Scientist: The site on Protein kinase C-binding protein 1 from Testudinoidea is mostly loops, mixing tryptophans with charged side chains and exposed backbone. How does a nanobody cover the greasy parts while satisfying the polar groups beside them?

The target is: MIGGLIVDIHGQMHPEQWVELGFTLSKASLNSGKFSASGSSICYLAIQVHSVSFETLLRGSRSLGKFIDEQDNNWYLCVPSPTNPKPKTGSYYNGGFIMKTFGSRYTGIVAAIHIELPQWVRDIKEYPKFCKALARAIINF

The starting nanobody is: QVQLQESGGGLVQAGGSLRLSCAASGSISNADIVGWYRQAPGKQREFVAISQNGRTKYAGSVKGRFTISRDNAKNTVYLQMNSLEPEDTAVYYCNVQIDRRGYWGQGTQVTVSA

Folding the sequences together gives this model.
Amino acid sequence: MIGGLIVDIHGQMHPEQWVELGFTLSKASLNSGKFSASGSSICYLAIQVHSVSFETLLRGSRSLGKFIDEQDNNWYLCVPSPTNPKPKTGSYYNGGFIMKTFGSRYTGIVAAIHIELPQWVRDIKEYPKFCKALARAIINF
Amino acid sequence: QVQLQESGGGLVQAGGSLRLSCAASGSISNADIVGWYRQAPGKQREFVAISQNGRTKYAGSVKGRFTISRDNAKNTVYLQMNSLEPEDTAVYYCNVQIDRRGYWGQGTQVTVSA
């Protein structure tokens, strides 16, 4: 059974000014590597794509962060992603309450991803470019 | 911890120029992102310029008039502002991200009179 993907886009003003991809996994769990697919908002996607490890799907070669970064020669710095796999001491929103709530309410395979955009990506000239990059990345994801 | 201090702001007539400096207390040679933002009274802080991954990006309202640069030997980020307009009046903040941690400067006031 193939489900859908819900993407919830918000803005942030963190000093890091990077693109934050939230899968409801905490900053601590990303930093330590102690997490599981069942604790994430993309659990059902991980089950459907079981030939790919969850680490690879989350922040490796098959991750949304990988595909976003490659759309414009690594112009968008995503966390987590292959080149930026964990926030370390940086600010990071993981998707919060809304993502956890909606994840439990859908039947079938529904993945949910929270995106927090830095102010420079939300610029009137840049935001349409990011939205196109995201759409292309989702197709590959 | 890195501290950032902006300088070079002030009062200037429309059409004039200013160069802002942002001195860092530590090395910026490994910074992933350097940038300038501004905040006018009653408004949210907004993007002006960034330099990242060998590329630069400017807000549409300043493109062609402002130039971001940096001098790693002096640990300083610059914003050259030409053809200033009254709507450029704001507090300007520099921003630097190093090793997954970002920093804001304290800000410098730029006031452009008609």
């Amino acid at each position: 059974m193939i489900g859908g993907l819900i993407v919830d886009i918000h803005g942030q003003m963190h000093p890091e000014q990077w693109v934050e991809l939230g899968f409801t996994l905490s900053k601590a769990s990303l930093n330590s590597g102690k997490f599981s697919a069942s604790g994430s908002s993309i659990c059902y996607l991980a089950i459907q794509v079981h030939s790919v490890s969850f680490e690879t799907l989350l922040r490796g070669s098959r991750s949304l962060g990988k595909f976003i970064d490659e759309q414009d020669n690594n112009w968008y710095l995503c966390v987590p992603s292959p080149t930026n796999p964990k926030p370390k001491t940086g600010s990071y929103y993981n998707g919060g309450f809304i993502m956890k709530t909606f994840g439990s309410r859908y039947t079938g395979i529904v993945a949910a991803i929270h995106i927090e955009l830095p102010q420079w990506v939300r610029d009137i000239k840049e935001y349409p470019k990011f939205c196109k990059a995201l759409a292309r990345a989702i197709i590959n994801f | 911890q890195v501290q950032l201090q902006e300088s070079g702001g002030g009062l200037v007539q429309a059409g004039g120029s200013l160069r802002l400096s942002c001195a860092a207390s530590g090395s910026i040679s490994n910074a992933d992102i350097v940038g300038w933002y501004r905040q006018a009274p009653g408004k949210q802080r907004e993007f002006v310029a960034i330099s990242q991954n060998g590329r630069t990006k400017y807000a549409g309202s300043v493109k062609g008039r402002f130039t971001i640069s940096r001098d790693n030997a002096k640990n300083t980020v610059y914003l050259q502002m030409n053809s200033l307009e009254p709507e450029d009046t704001a507090v300007y903040y520099c921003n630097v991200q190093i090793d997954r941690r970002g920093y804001w400067g304290q800000g410098t006031q730029v006031t452009v009179s008609a």

Colleague: Every structure and outcome here is computed, not measured. Numbering runs sequentially along each chain, without an antibody scheme. Initially, the binder's CDR2 lies over target W75, its CDR3 reaches target E16, W18 and K88, and its framework meets target Q17 and W120. Each step modifies the best design so far, called the reference.

Scientist: What do K57N in CDR2 and R101L in CDR3 do?

Colleague: Computed binding is about level, so neither is kept. Asparagine replaces the salt bridge to target E126 with a hydrogen bond but removes a positive charge near target K129, effects that may offset each other. Leucine rests against target T89, while binder D99 loses its salt bridge to target K88.

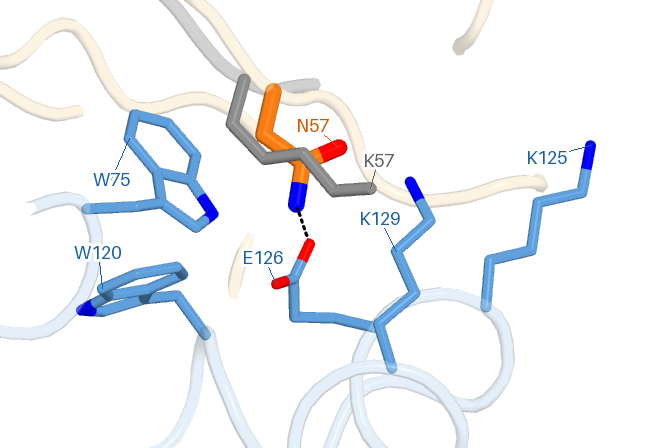
K57N near target W75, E126 and K129, with the old side chain gray, the new one orange and target residues blue. Only one of the repeated predictions is pictured each time, with dashes for its possible hydrogen bonds; the text follows the consensus of the predictions, so the two can differ.

Scientist: And Q97N with D99N, both in CDR3?

Colleague: The pair is superior by the score and becomes the reference. The shorter N97 still hydrogen-bonds to the backbone of target E16. N99 gives up the salt bridge to target K88, and binder R100 exchanges contact with that lysine for target L77. These contacts don't readily explain the gain, and neither substitution can be credited alone.

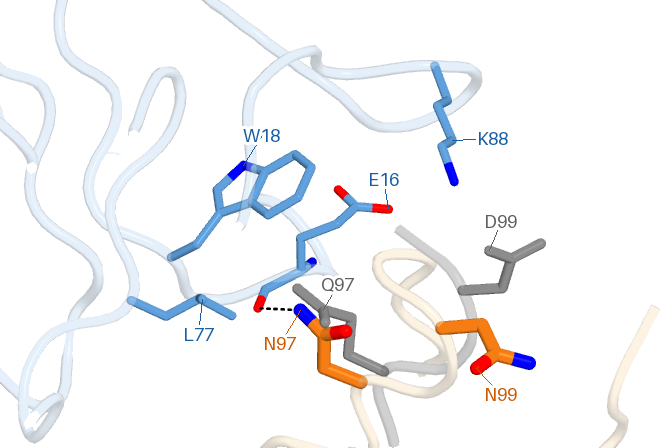
Q97N and D99N beside target E16, W18, L77 and K88.

Scientist: How about Q52R in CDR2?

Colleague: Computed binding goes up, and R52 is carried forward. Arginine retains glutamine's hydrogen bonds to the backbone of target N74 and W75 and also reaches target L77. Its longer chain probably adds nonpolar contact while still donating hydrogen bonds, although binder F47 loses a backbone bond to target Q119.

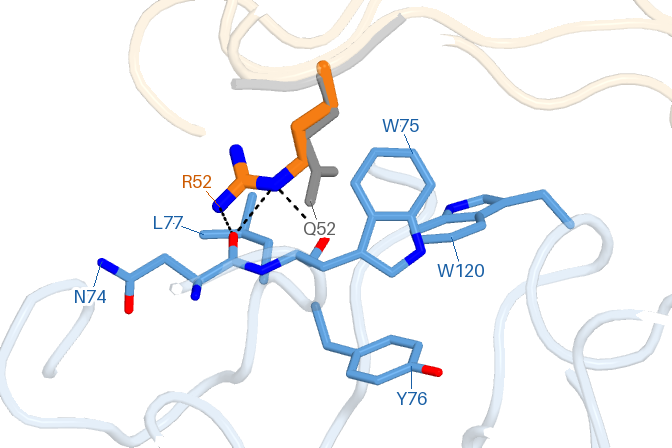
Q52R beside target N74, W75 and L77.

Scientist: What happens with R55K in CDR2 plus N97D?

Colleague: A large predicted loss, so the reference stands. K55 lacks arginine's salt bridge and backbone hydrogen bond to target D72, though binder K57 picks up a bridge there. D97 moves its backbone bond from target E16 to Q17. Placing a carboxylate beside the acidic E16 may be costly, but this step doesn't isolate that.

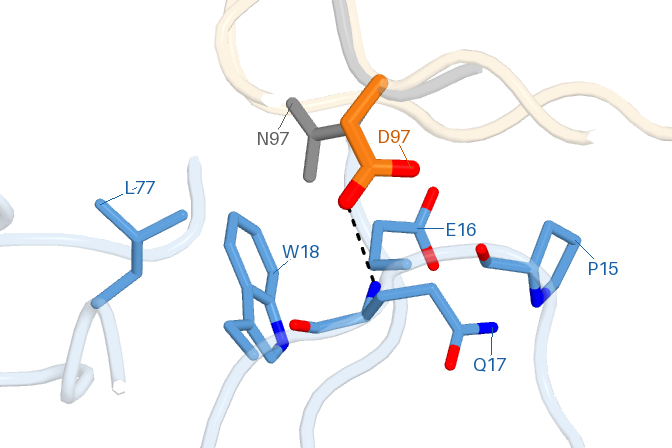
N97D near target P15, E16 and Q17.

Scientist: What about K57Y together with R100G?

Colleague: The score hardly moves, and both are dropped. Tyrosine loses the salt bridge to target E126 but hydrogen-bonds to its backbone and to target D123. Glycine surrenders the hydrogen bond to target N84 and most contact with W18. A gain at one position could be masking a loss at the other.

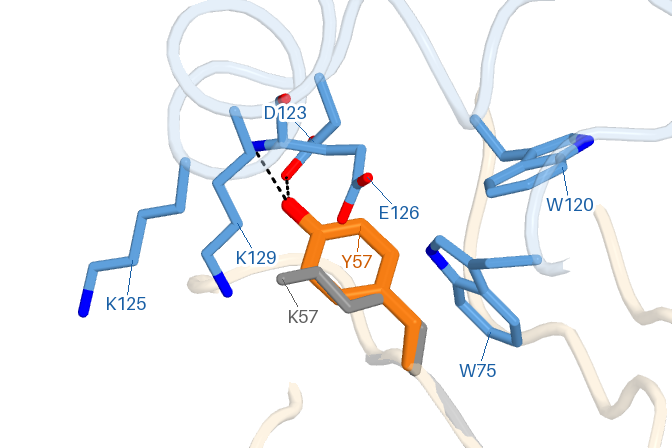
K57Y among target W75, D123, E126 and K129.

Scientist: Suppose D32N in CDR1 comes with R52K and, in CDR3, N95R?

Colleague: That is strongly disfavored by the calculation and discarded. In the reference, D32 touches target L77, R52 bonds to the target backbone at N74 and W75, and N95 does so at P15. The variant cannot be placed reliably on the target, so there are no new contacts to interpret.

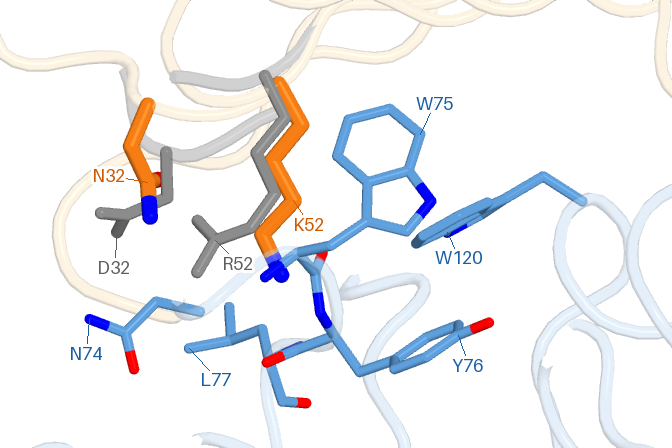
R52K and D32N, laid onto the earlier design's pose, near target N74, W75 and L77.

Scientist: And R52I with G102S in CDR3?

Colleague: Computed binding goes down sharply, leaving the reference in place. Isoleucine cannot supply arginine's side-chain hydrogen bonds, and serine might disturb the backbone bond from G102 to target E16. Both ideas are conjecture, since no dependable binding arrangement emerges.

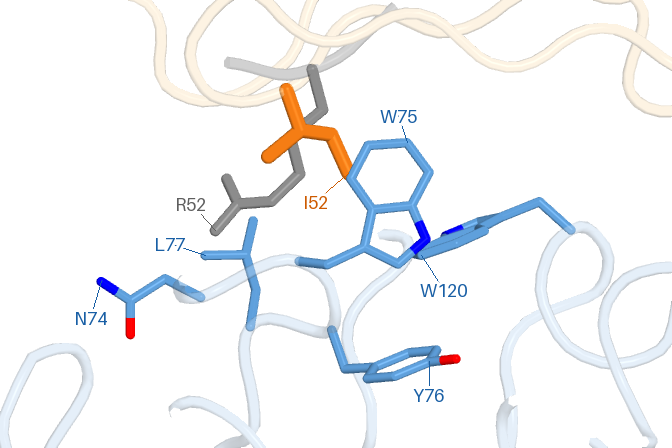
R52I with target N74, W75, L77 and W120.

Scientist: What does R55L do by itself?

Colleague: It ties with the reference by the score and isn't adopted. Leucine gives up the bonds to target D72 but lies against target N73 and W75, while binder K57 gains a salt bridge to D72 and contact with target W120. That may compensate, even with other contacts lost, including binder R52's with target L77.

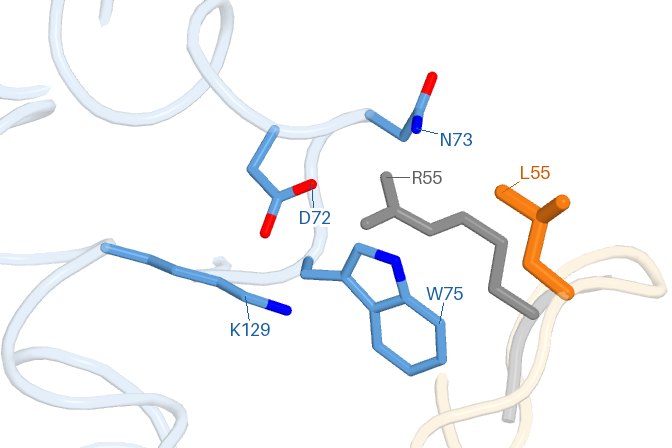
R55L beside target D72, N73 and W75.

Scientist: How do R52P and N95I fare?

Colleague: They are inferior by the score and are set aside. Proline touches target W75 and W120, and isoleucine touches target Q17, but the hydrogen bonds these positions made to the target backbone vanish. Nonpolar contact seems a poor exchange at one or both.

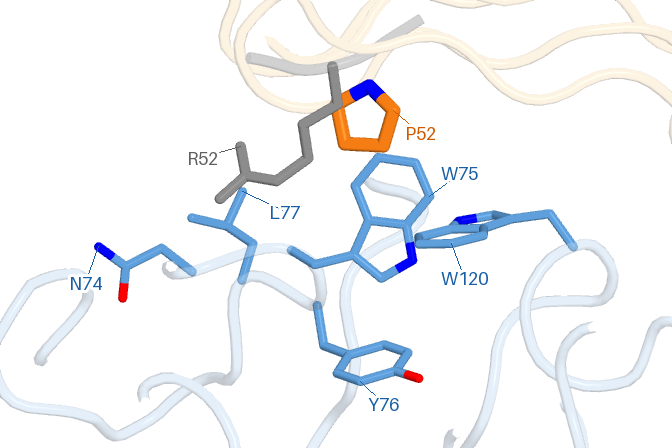
R52P near target N74, W75 and W120.

Scientist: What about Y103F in CDR3?

Colleague: Computed binding is essentially unchanged, so tyrosine stays. Either ring only grazes target P15, which suggests the hydroxyl has little to do at the interface.

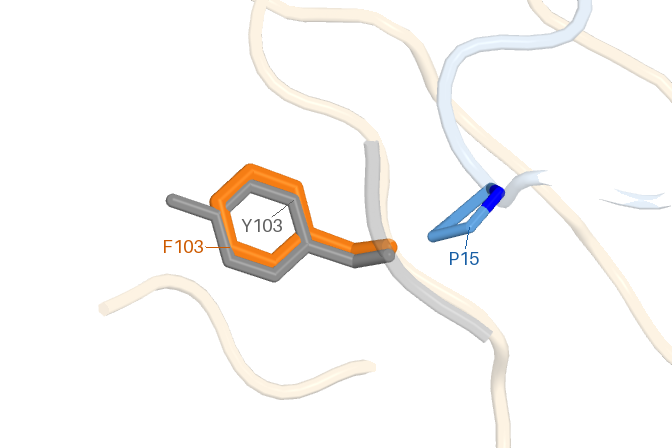
Y103F near target P15.

Scientist: What comes of combining R55L and T56S in CDR2 with R100N?

Colleague: A predicted gain, and all three enter the reference. N100 keeps the contact with target W18 and the hydrogen bond to N84, adding contact with K88 and bonds to the target backbone at K86 and G90. A compact amide plausibly fits this loop better. L55 again meets target N73 and W75 as binder K57 bridges to target D72, and position 56 stays peripheral. Since R55L alone is neutral, R100N is a likely contributor, but it isn't isolated.

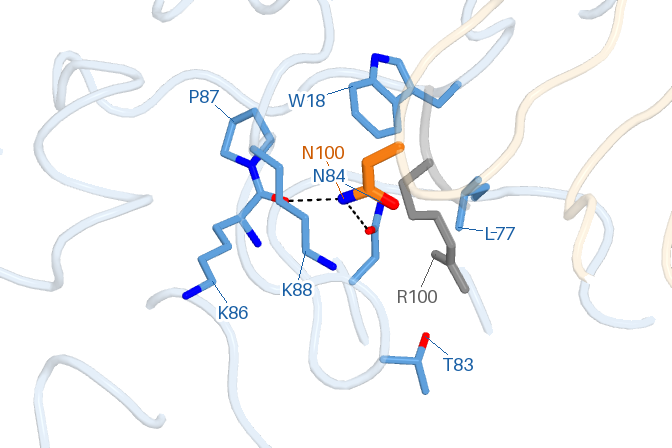
R100N among target W18, N84, K86 and K88.

Scientist: And Y103H?

Colleague: The calculation finds no real difference, and the reference is retained. Histidine, like tyrosine, scarcely reaches target P15, so its different polarity probably goes unfelt.

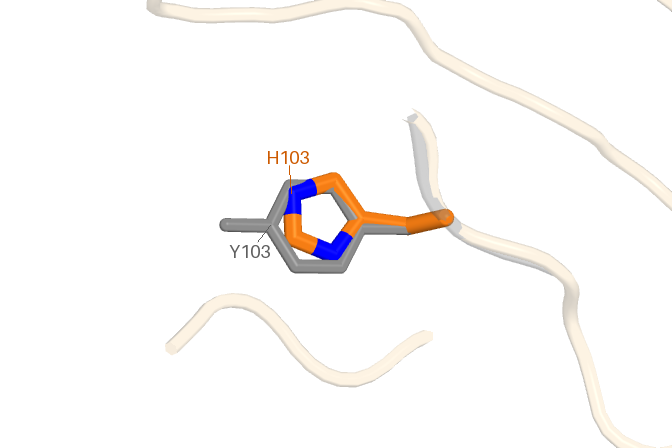
Y103H, with no target residue close enough to be drawn.

Scientist: What does N100Y do?

Colleague: It is computed to be unfavorable, so N100 stays. Tyrosine touches target L77 and N84 and bonds to the backbone of T83, but forfeits the hydrogen bonds to target N84, K86 and G90. Binder R52 also loses contact with L77. The ring seems unable to reproduce the small amide's polar network.

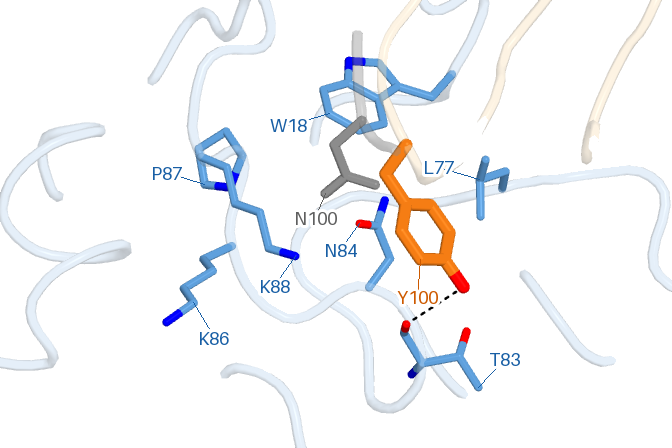
N100Y near target L77, T83, N84 and K86.

Scientist: How about D32Y, N97D and N99Y together?

Colleague: The trio is far inferior by the score and isn't kept. Y32 gains hydrogen bonds to the target backbone at W75 and L77, but binder R52 loses its own to W75. D97 drops the backbone bond to target E16, and Y99 loses a hydrogen bond that N99 makes to target K88 in this reference. An acid at 97 is again suspect, though not proven responsible.

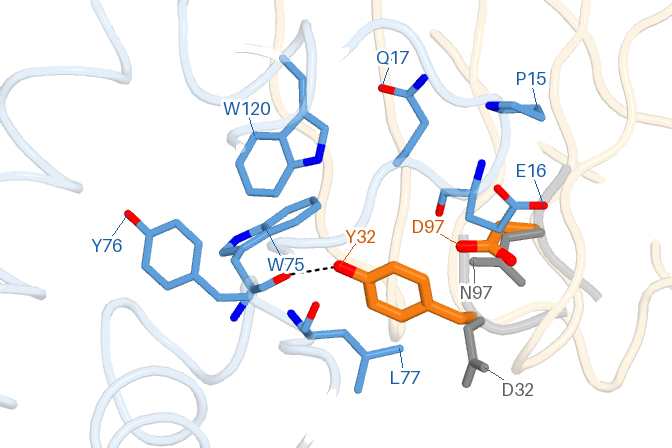
D32Y and N97D with target E16, W75 and L77.

Scientist: What if R52F is paired with N95F?

Colleague: Computed binding goes down a long way, and the reference holds. F52 contacts target Y76, L77 and W120, and F95 contacts target P15 and E16, but neither ring can replace the hydrogen bonds to the target backbone. The binder also shifts on the target, perhaps to accommodate the rings.

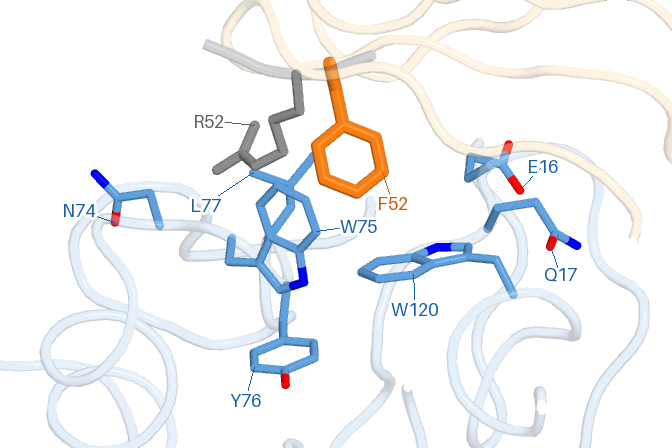
R52F among target W75, Y76, L77 and W120.

Scientist: And D32G with N99I?

Colleague: This step is disfavored by the calculation, so neither carries forward. Glycine gives up the contact with target L77, and isoleucine cannot hydrogen-bond to target K88. Binder R52 also loses L77, and binder N53 its bond to the backbone of target N74, so several small losses may add up.

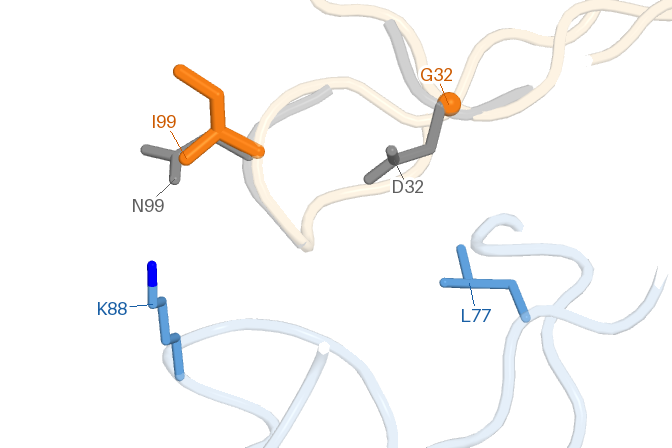
N99I and D32G near target L77 and K88.

Scientist: What do N99L, N100Y and Y103T do within CDR3?

Colleague: They give a predicted loss and are left out. L99 loses the hydrogen bond to target K88. Y100 keeps contact with target W18 and K88 but again trades asparagine's network for a bond to the backbone of target T83. T103 remains marginal, so the lost amides are the likelier cause.

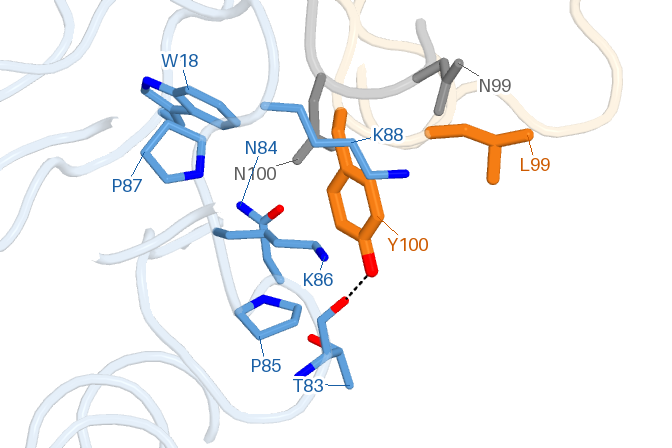
N100Y and N99L beside target W18, T83, N84 and K88.

Scientist: What about R52F and A59N in CDR2, with N95L?

Colleague: They are computed to be highly unfavorable and are rejected. No trustworthy complex is predicted, so new contacts can't explain it. A59 only brushes target D123 in the reference, which makes removal of the hydrogen-bond donors at 52 and 95 the more plausible reason.

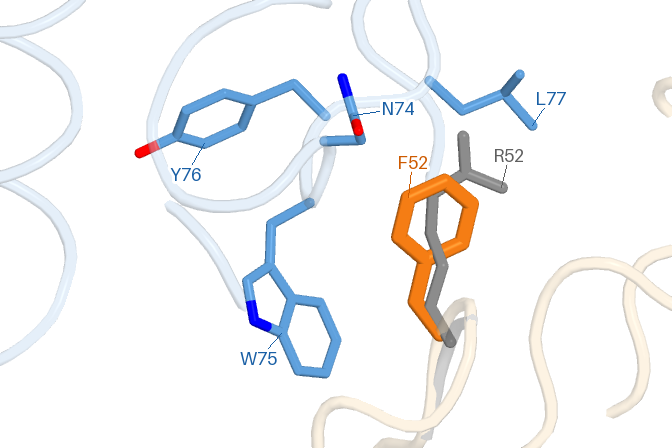
R52F, laid onto the earlier design's pose, near target N74, W75 and L77.

Scientist: Which design comes out best overall?

Colleague: The one carrying Q52R, R55L, T56S, Q97N, D99N and R100N. It is far superior to the start by the score, and its interface is predicted with confidence.

Its sequence is: QVQLQESGGGLVQAGGSLRLSCAASGSISNADIVGWYRQAPGKQREFVAISRNGLSKYAGSVKGRFTISRDNAKNTVYLQMNSLEPEDTAVYYCNVNINNRGYWGQGTQVTVSA

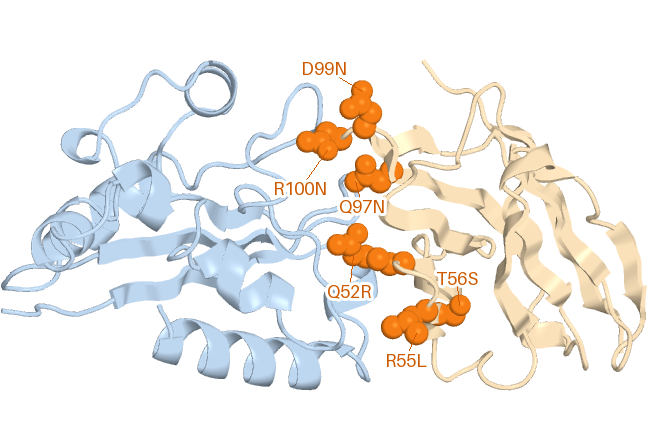
The whole final complex, with the target pale blue, the binder pale orange and side chains that differ from the start as orange spheres.

Scientist: So what does this target want from a binder?

Colleague: The predictions favor hydrogen bonds to its loop backbones, with nonpolar contact alongside. At binder position 52 they favor arginine, which bonds to target N74 and W75 while reaching L77. In CDR3 they favor small neutral amides: N95 and N97 for the target backbone at P15 and E16, N99 for target K88, and N100 for target N84, K86 and G90. Binder F47, I50 and L55 between them cover target W75 and W120, while binder K57 pairs with target D72 and E126. Position 55 accepts leucine or arginine, and 103 accepts the aromatic rings tried.

The predictions disfavor tyrosine at 100, and combinations that put an acid at 97, a bulky hydrophobic residue at 99, or nonpolar side chains at 52 and 95. Even lysine at 52 appears only in a strongly disfavored variant. Of these warnings, only N100Y rests on a single substitution, so the others are less certain position by position.